The starting design is a nanobody of 122 residues, directed at an EthD domain-containing protein from Candidatus Schekmanbacteria. Residues are numbered sequentially along each chain, not by an antibody scheme.

Target sequence: MLNIIVCYRLKPEVTNEEYEKYFKQEKYPLVMSFPSVNTFKLNRVMETLEGKGTADYVGVLEIESLASYQRDRETIEFQEFLSKWITFVEPSSINVSYVEEVRI

Starting nanobody: QVQLVESGGGSVQPGGSLRLSCVVSGYTSDDYPVGWFRQVPGKGLEWVSGILVKEDYTYYADSVKGRFTISQDNAKNTVYLQMNSLKPEDTAMYYCAAAELSPRSPGKFKYWGKGTQVTVSS

Structure prediction before any mutation:
């Protein structure tokens, strides 16, 4: 299972309600339109149980392959999506990882 | 009126370096993304690198990570692309672009320079 994990905080002036409305109406359909994306789940961090809270949201994208995801990222369409998305989030909080499930 | 002017292109051998400049004028907000794009003849535009001018936050296409560095000098209204370890596949016309942050076209790269040629040949 190949995933992209995206962690970030919202800008102080952006409420969870505003962001989740944007996610449901614009971000989710747009992200799902890219060829590399198989599934997209957004998780709201309800509480940081230990350590410093560094994220308000955790997005999980299941992707076809890293190469196909990289091709999508390099399109003007993907970068225009990012340009809008970045208006909601603290850019210094963004952390993006490519991960593989460690199976038992 | 927003205008972007690229410079610093040229010819270099593989492994060489170039620094591109993008002078941005006429922008009334400091909260805008600037991107570098490139185009090889017969192919579409490819995003290379971006910067959020206000936050000084930088990000890169995987094909250039570790080789290219985007930066800015706010006093000069200039965004730079330092290109090191150049390869023949980096040969392209390089464009800088700025996104419009308006209700009509939020996040669209509306403002484009005319481009500067980078040629990497052995």
């Amino acid at each position: 299972m190949l995933n992209i994990i995206v962690c970030y905080r919202l800008k102080p002036e952006v409420t969870n309600e505003e962001y989740e409305k944007y996610f449901k109406q614009e971000k989710y359909p747009l992200v799902m339109s890219f060829p590399s994306v198989n599934t997209f789940k957004l998780n709201r961090v309800m509480e940081t149980l230990e350590g410093k809270g560094t994220a308000d949201y955790v997005g999980v994208l299941e992707i076809e392959s890293l190469a196909s995801y990289q091709r999508d990222r390099e399109t003007i369409e993907f970068q225009e999506f990012l340009s809008k998305w970045i208006t909601f989030v603290e850019p210094s909080s963004i952390n993006v990882s490519y991960v593989e499930e460690v199976r038992i | 009126q927003v205008q972007l002017v690229e410079s610093g292109g040229g010819s270099v051998q593989p492994g060489g370096s170039l620094r591109l400049s993008c002078v941005v004028s006429g922008y009334t907000s400091d909260d805008y993304p600037v991107g570098w794009f490139r185009q090889v003849p017969g192919k579409g535009l490819e995003w290379v690198s971006g910067i959020l001018v206000k936050e000084d936050y930088t990000y890169y296409a995987d094909s250039v990570k570790g080789r290219f560095t985007i930066s800015q000098d706010n006093a000069k209204n200039t965004v730079y692309l330092q290109m090191n370890s150049l390869k023949p596949e980096d040969t392209a016309m390089y464009y800088c672009a700025a996104a419009e942050l308006s209700p009509r076209s939020p996040g669209k790269f509306k403002y484009w320079g005319k481009g500067t040629q980078v040629t990497v040949s052995s």

Nothing here is measured: every structure is a computer prediction, and every effect comes from a computed assessment of the interface.

The nanobody lies against a largely helical face of the target. Its framework residues Phe37 and Trp112 pack on target Ile76, its Trp47 makes a backbone hydrogen bond with target Glu74, and its Asp62 hydrogen-bonds to target Gln70. In CDR2, Leu52, Glu55 and Tyr57 gather around target Pro91. In CDR3, Lys108 forms a salt bridge with target Glu80, while Phe109 packs on target Gln79 and Glu80. Each round mutates the incumbent, meaning the best nanobody so far.

Does the variant with threonine in place of Tyr59 and serine in place of Pro106 hold the target more tightly? Seemingly yes, by a large predicted margin, and it becomes the incumbent. Tyr59, in CDR2, only grazes target Gln79 and Leu82, and threonine makes no lasting contact. In CDR3, Pro106 packs on target Lys84; serine merely brushes it, but neighbouring Ser105 gains a backbone hydrogen bond to that lysine. Removing the rigid proline may let the loop settle, though neither mutation can be credited alone.

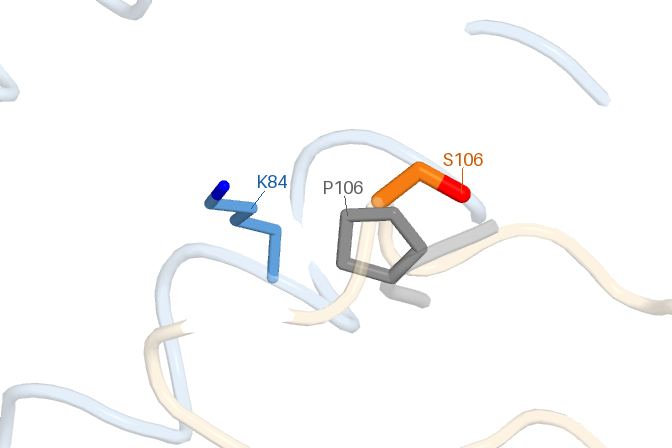
Serine in place of Pro106 beside target Lys84, with the old side chain gray, the new one orange and target residues blue. These views use one predicted model apiece and draw its polar contacts as dashes; some don't hold up in repeat predictions, and the text doesn't count them.

What happens to affinity with threonine in place of Pro33, tyrosine in place of Ser102 and aspartate in place of Phe109? Predicted affinity falls sharply, and the incumbent stays. Pro33 in CDR1 and Ser102 in CDR3 have only glancing contacts, with target Ser83 and Thr87 respectively, whereas Phe109 packs on target Gln79 and Glu80. The variant has no reliable pose. Trading an aromatic ring for a negative charge beside a glutamate is a plausible cause.

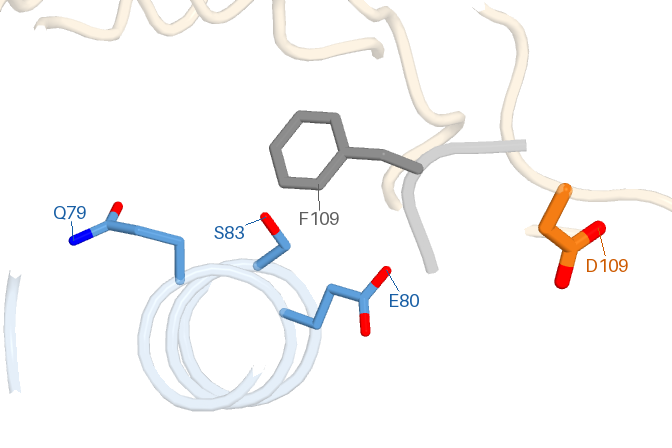
Aspartate in place of Phe109, overlaid on the earlier pose, with target Gln79, Glu80 and Ser83.

Would tyrosine in place of Ser102 and leucine in place of Pro103 tighten or loosen the grip? Loosen it greatly, the prediction says, so both are dropped. The original CDR3 residues skim target Thr87, with Pro103 also brushing target Lys84 and Phe88. No placement of the variant is trustworthy enough to show new contacts. The added bulk or the loss of proline may disturb the loop.

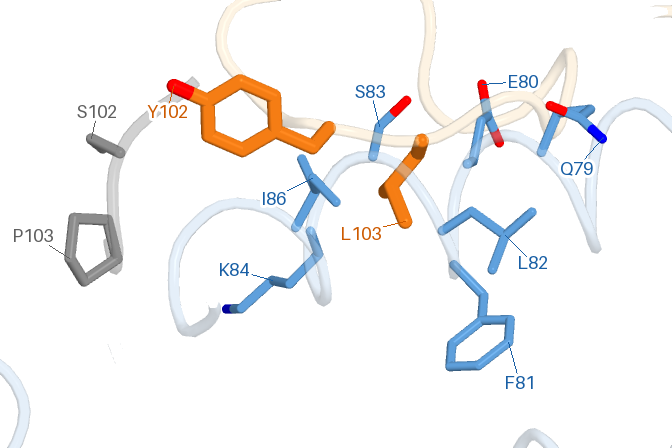
Tyrosine in place of Ser102 and leucine in place of Pro103, overlaid on the earlier pose, near target Ser83, Lys84 and Ile86.

Is the variant with lysine in place of Pro33, glutamine in place of Glu55 and lysine in place of Arg104 an improvement? Yes, a predicted improvement, and all three mutations carry forward. Where proline hardly reaches target Ser83, the long, amine-tipped Lys33 hydrogen-bonds to both it and target Gln79. Position 55 still packs on target Pro91, and position 104 has no steady contact either way. The binder's Pro103 gains a backbone hydrogen bond to target Lys84, while its Asp62 loses one to target Glu74 and its Leu101 leaves target Thr87. Lys33 is the likeliest contributor, although it is not tested alone.

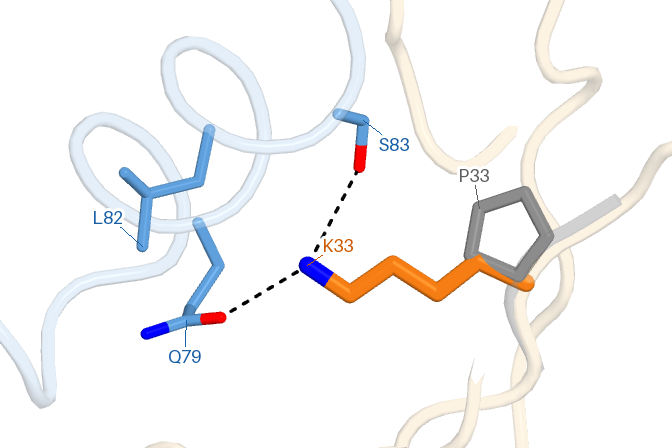
Lysine in place of Pro33, with target Gln79, Leu82 and Ser83.

What does glutamine in place of Gly107 do to binding? It weakens predicted binding and is not kept. This CDR3 glycine lies lightly against target Glu80, Ser83 and Lys84. Glutamine packs on target Ser83, Lys84 and Thr87, but the binder's Pro103 and Ser105 both lose their backbone hydrogen bonds to Lys84. The new packing appears to come at the expense of the loop's fit.

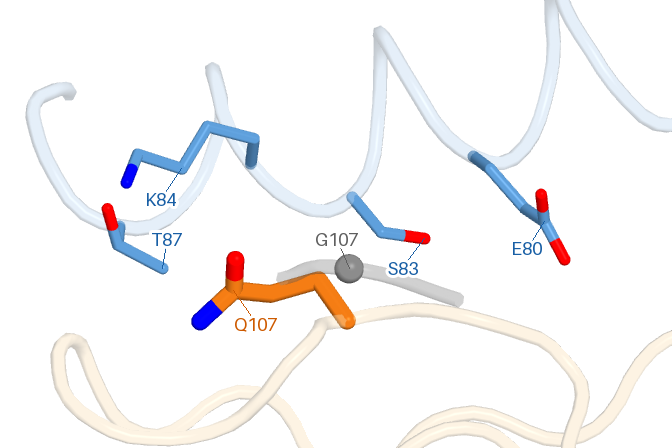
Glutamine in place of Gly107, with target Glu80, Ser83, Lys84 and Thr87.

Does the variant with asparagine in place of Leu101 and arginine in place of Phe109 hold on more tightly? Seemingly not; its predicted grip is far looser, and the incumbent stands. Leu101, in CDR3, packs on target Ser83 and Ile86, and Phe109 covers target Gln79 and Glu80. With both made polar, no convincing pose emerges. Arginine could in principle pair with that glutamate, but any such benefit seems unable to offset the lost hydrophobic packing.

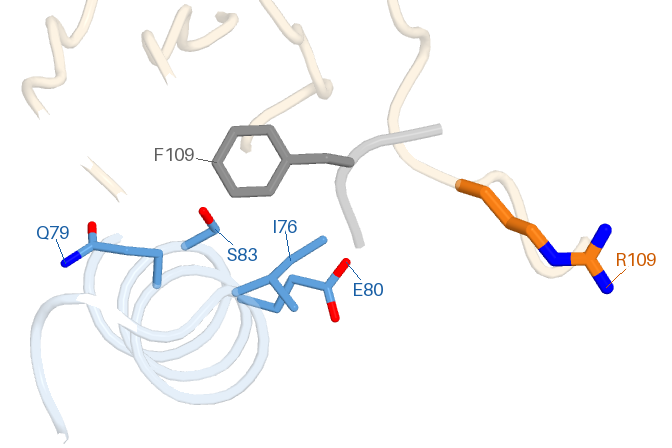
Arginine in place of Phe109, overlaid on the earlier pose, with target Ile76, Gln79, Glu80 and Ser83.

What happens to affinity with lysine in place of Ser102 and leucine in place of Pro103? Predicted affinity holds about steady, so the incumbent remains. Position 102 still only grazes target Thr87. Leu103 gives up proline's backbone hydrogen bond to target Lys84 and packs on target Val14 and Phe88, while the binder's Lys104 gains a salt bridge to target Glu18 and a backbone hydrogen bond to Thr87. The binder's Tyr57, Asp62 and Ser105 lose contacts, so gains and losses may cancel. Leucine's acceptability here casts suspicion on Tyr102 in the third round.

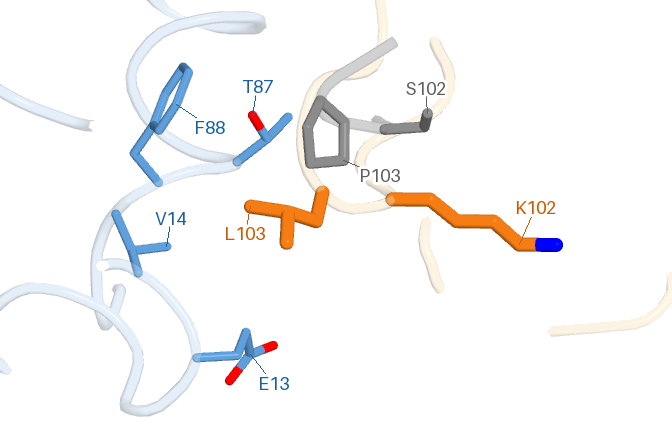
Leucine in place of Pro103 and lysine in place of Ser102, with target Glu13, Val14, Thr87 and Phe88.

Would serine in place of Gly107 tighten or loosen the grip? It is predicted to loosen it severely and is discarded. Serine turns glycine's faint contacts with target Ser83 and Lys84 into packing, while the binder's Trp47 loses its packing on target Arg73. These changes hardly explain so large a drop. Since small serine fares even worse than glutamine, the loop may need glycine's backbone freedom more than its small size.

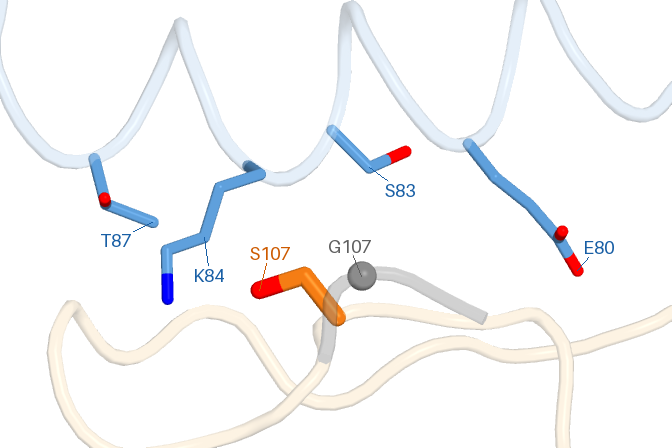
Serine in place of Gly107, with target Glu80, Ser83, Lys84 and Thr87.

Is the variant with glutamate in place of Gln55 an improvement on the incumbent? Yes, predicted binding improves, and this return to the starting residue is kept. Both side chains pack on target Pro91, and the binder's Asp62 loses its hydrogen bond to target Gln70, so the contacts do not account for the gain. The residues are similar in shape, which points to charge. The fourth round probably succeeds despite its glutamine.

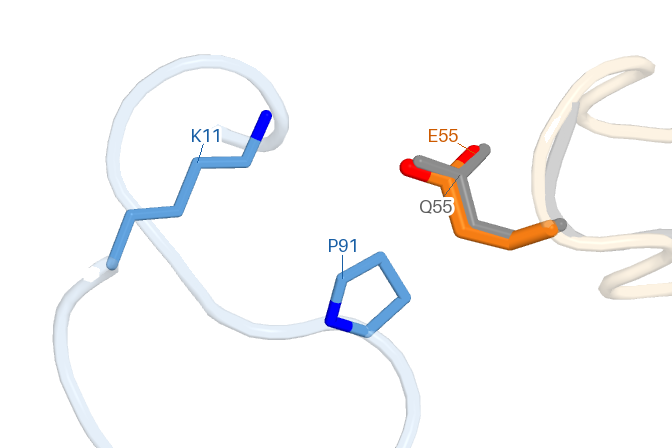
Glutamate in place of Gln55, with target Lys11 and Pro91.

What does alanine in place of Phe109 do to binding? It weakens binding in the prediction, so phenylalanine stays. The original residue packs on target Gln79 and Glu80 and makes a backbone hydrogen bond to Glu80, whereas alanine scarcely reaches that glutamate. The binder's Trp112 also loses target Ile76, although its Leu45 picks up that contact. A methyl group probably cannot fill the space the ring occupies.

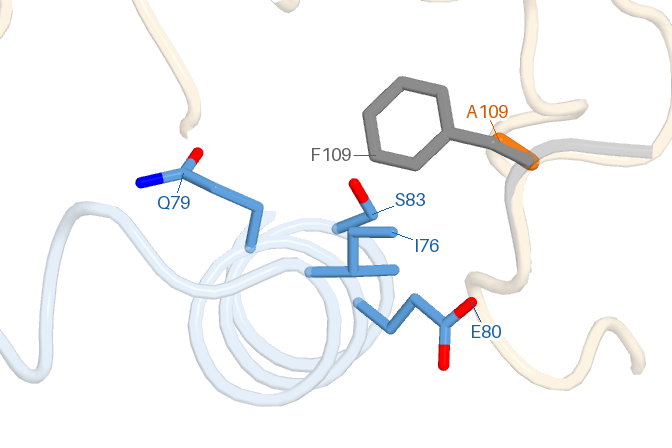
Alanine in place of Phe109, with target Ile76, Gln79, Glu80 and Ser83.

Does the variant with phenylalanine in place of Leu52, aspartate in place of Ser102 and tyrosine in place of Pro103 hold on more tightly? Seemingly not; the modelled grip loosens greatly, and none is kept. Leu52 packs on target Ile86 and Pro91, but phenylalanine retains only Ile86. Asp102, like serine, skims target Thr87. Tyr103 exchanges the backbone hydrogen bond to target Lys84 for a hydrogen bond to target Glu18. Either aromatic residue could be responsible.

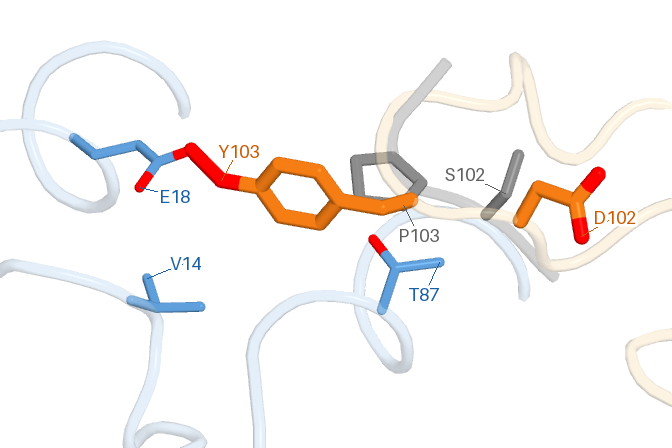
Tyrosine in place of Pro103 and aspartate in place of Ser102, with target Val14, Glu18 and Thr87.

What happens to affinity with valine in place of Leu52, glutamine in place of Leu101 and leucine in place of Pro103? Computed affinity drops steeply, leaving the incumbent unchanged. Both original leucines pack on target Ile86, and Pro103 hydrogen-bonds through its backbone to target Lys84. The variant finds no dependable pose. Shortening one leucine and making the other polar may strip Ile86 of its hydrophobic cover.

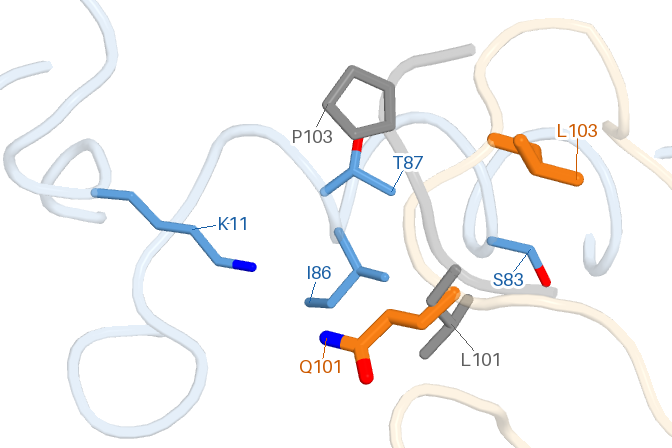
Leucine in place of Pro103 and glutamine in place of Leu101, overlaid on the earlier pose, with target Ser83, Ile86 and Thr87.

Would threonine in place of Ala99 and glutamine in place of Phe109 tighten or loosen the grip? Loosen it a great deal, by prediction, and both are set aside. Ala99, in CDR3, just brushes target Ser83, while Phe109 lies against target Gln79 and Glu80. The variant cannot be placed with confidence. A polar residue at 109 is again suspect, though branched threonine could also crowd the loop's base.

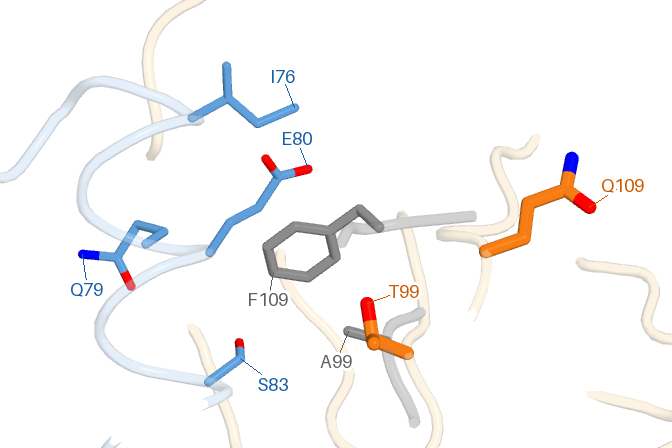
Glutamine in place of Phe109 and threonine in place of Ala99, overlaid on the earlier pose, with target Gln79, Glu80 and Ser83.

Is the variant with histidine in place of Lys108 an improvement? No, it is a large predicted step backward, and lysine stays. Histidine still packs on target Glu80 but forms no salt bridge, as expected of a shorter, mostly uncharged side chain. The binder's Trp47 also loses target Arg73, while its Asp62 regains a hydrogen bond to target Gln70. The missing charge pair is the most likely cause.

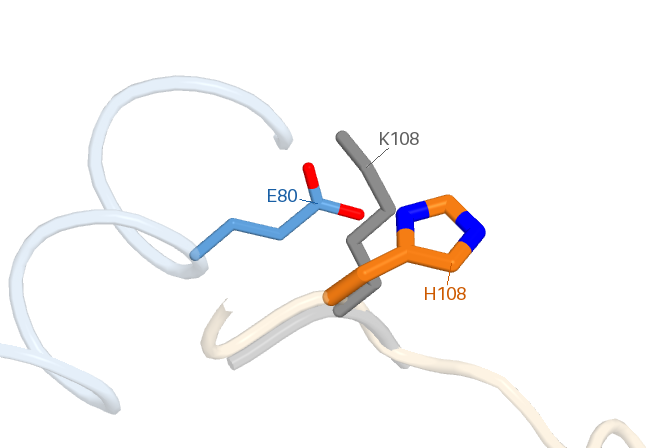
Histidine in place of Lys108, with target Glu80.

What do aspartate in place of Glu55 and aspartate in place of Ser102 do to binding? Nothing notable; predicted binding holds steady, and the incumbent is retained. Asp55 keeps the negative charge and the packing on target Pro91, and position 102 still grazes target Thr87. The binder's Ser105 loses its hydrogen bond to target Lys84, but its Asp62 and Pro103 gain contacts. This suggests that Asp102 is not the main problem in the eleventh round.

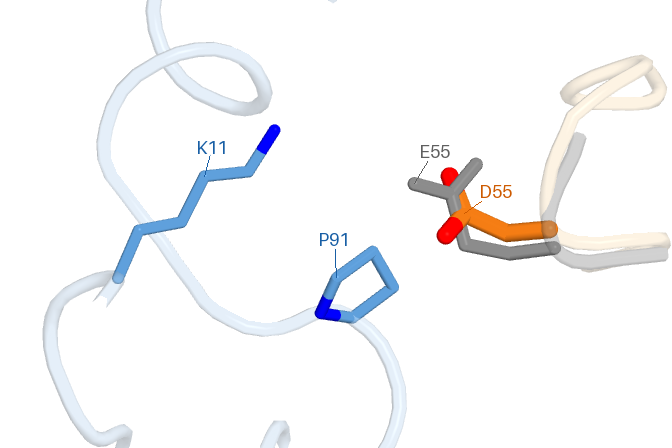
Aspartate in place of Glu55, with target Lys11 and Pro91.

Does the variant with phenylalanine in place of Leu101 and leucine in place of Phe109 hold on more tightly? Seemingly not; the predicted grip is much looser, and the swap is dropped. Phe101 keeps target Ile86 but trades target Ser83 for Thr87. Leu109 keeps its packing and backbone hydrogen bond with target Glu80 but loses Gln79. Both positions remain hydrophobic, so shape appears to matter too.

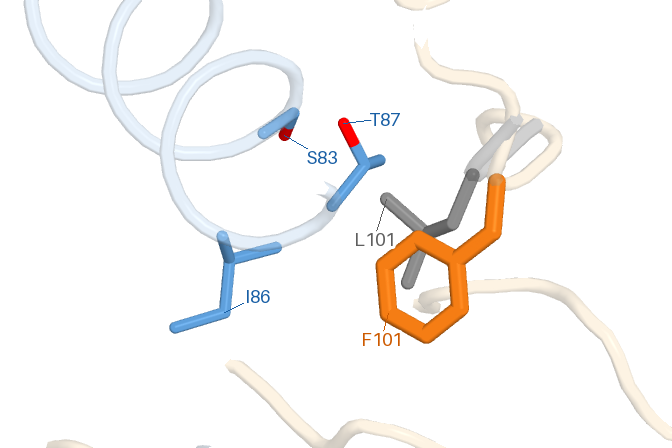
Phenylalanine in place of Leu101, with target Ser83, Ile86 and Thr87.

What happens to affinity with only phenylalanine in place of Leu101? Predicted affinity falls sharply, so leucine stays. Packing again shifts from target Ser83 to Thr87, with Ile86 retained, and contacts gained by the binder's Asp62 and Pro103 do not compensate. The flat ring probably fits less well than branched leucine. This mutation could explain the previous round by itself, leaving the effect of Leu109 uncertain.

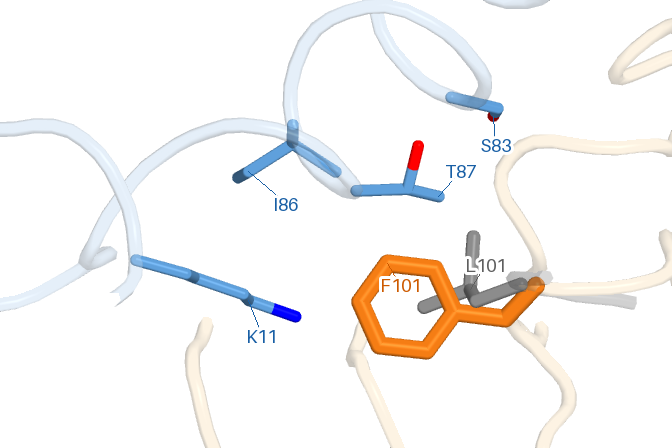
Phenylalanine in place of Leu101, with target Lys11, Ser83, Ile86 and Thr87.

Would proline in place of Lys33 and aspartate in place of Glu100 tighten or loosen the grip? The expected grip loosens greatly, and neither is kept. Proline cannot make lysine's hydrogen bonds to target Gln79 and Ser83. Position 100, in CDR3, has no stable target contact either way. The binder's Leu101 also loses its packing, and its Pro103 loses the hydrogen bond to target Lys84. This supports a role for Lys33, although Asp100 might reshape the loop.

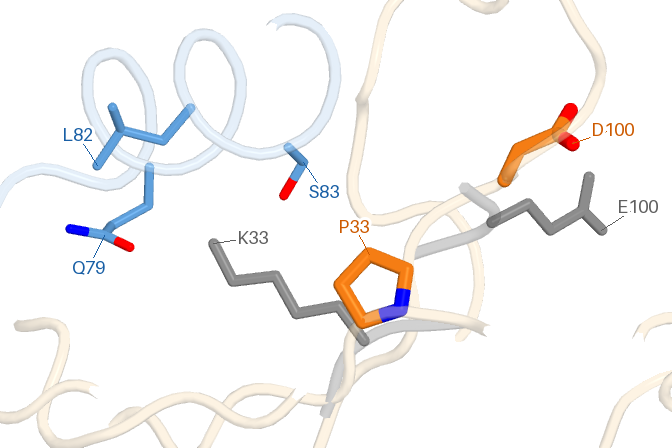
Proline in place of Lys33 and aspartate in place of Glu100, with target Gln79, Leu82 and Ser83.

Is the variant with glutamate in place of Lys33, phenylalanine in place of Leu52 and tryptophan in place of Phe109 an improvement? No, it is predicted to bind far worse, and the incumbent stands. Glu33 hydrogen-bonds to target Ser83 but not Gln79, and Phe52 again misses target Pro91. Trp109 packs on target Glu80 but loses Gln79 and the backbone hydrogen bond. The binder's Leu101 and Lys108 lose packing too. Every mutation gives something up, so blame cannot be assigned to one.

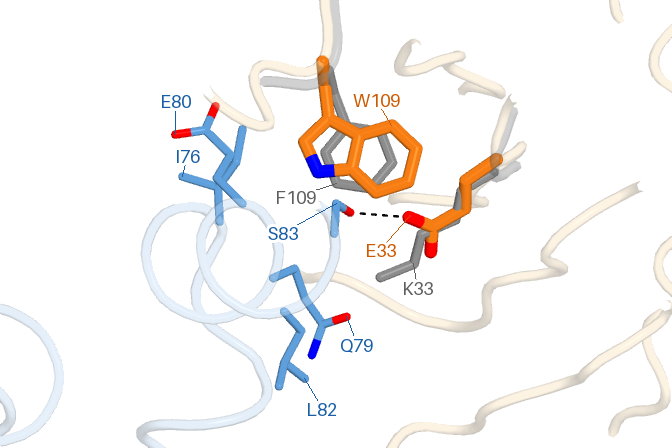
Tryptophan in place of Phe109 and glutamate in place of Lys33, with target Gln79, Glu80 and Ser83.

The best design overall comes from the ninth round and carries Lys33, Thr59, Lys104 and Ser106. It has a confidently modelled interface and is predicted to bind far better than the starting nanobody.

Final nanobody: QVQLVESGGGSVQPGGSLRLSCVVSGYTSDDYKVGWFRQVPGKGLEWVSGILVKEDYTTYADSVKGRFTISQDNAKNTVYLQMNSLKPEDTAMYYCAAAELSPKSSGKFKYWGKGTQVTVSS

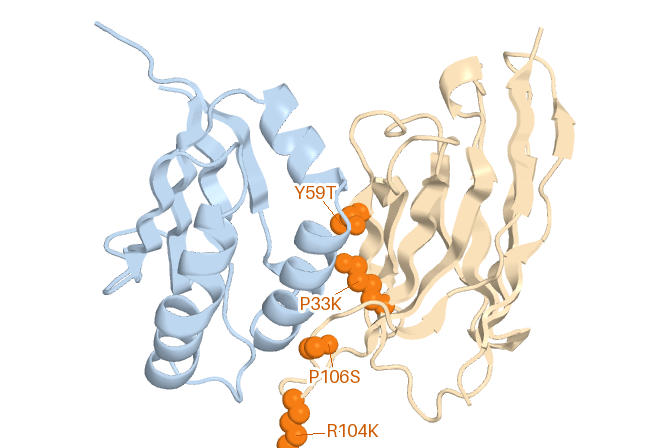
The whole final complex, with the target pale blue, the binder pale orange and side chains that differ from the start as orange spheres.

The predictions favor a binder that meets target Glu80 with a positive charge from Lys108 and an aromatic ring from Phe109, and that reaches target Gln79 and Ser83 with Lys33. They favor leucines at binder positions 52 and 101 around target Ile86, and an acidic residue at 55 beside target Pro91. In CDR3, Gly107 is preferred, and Ser106 accompanies a loop whose backbone hydrogen-bonds to target Lys84. The framework's Phe37, Trp47 and Trp112 pack on the target around Glu74 and Ile76, though they are never varied.

Binder position 102 appears to accept small or charged residues, but both variants with tyrosine there fare badly. The predictions argue against replacing Gly107, giving up the salt bridge at 108, shrinking Phe109 to alanine or putting phenylalanine at 101. With less certainty, because other mutations accompany them, they also disfavor phenylalanine at 52 and polar residues at 101 or 109.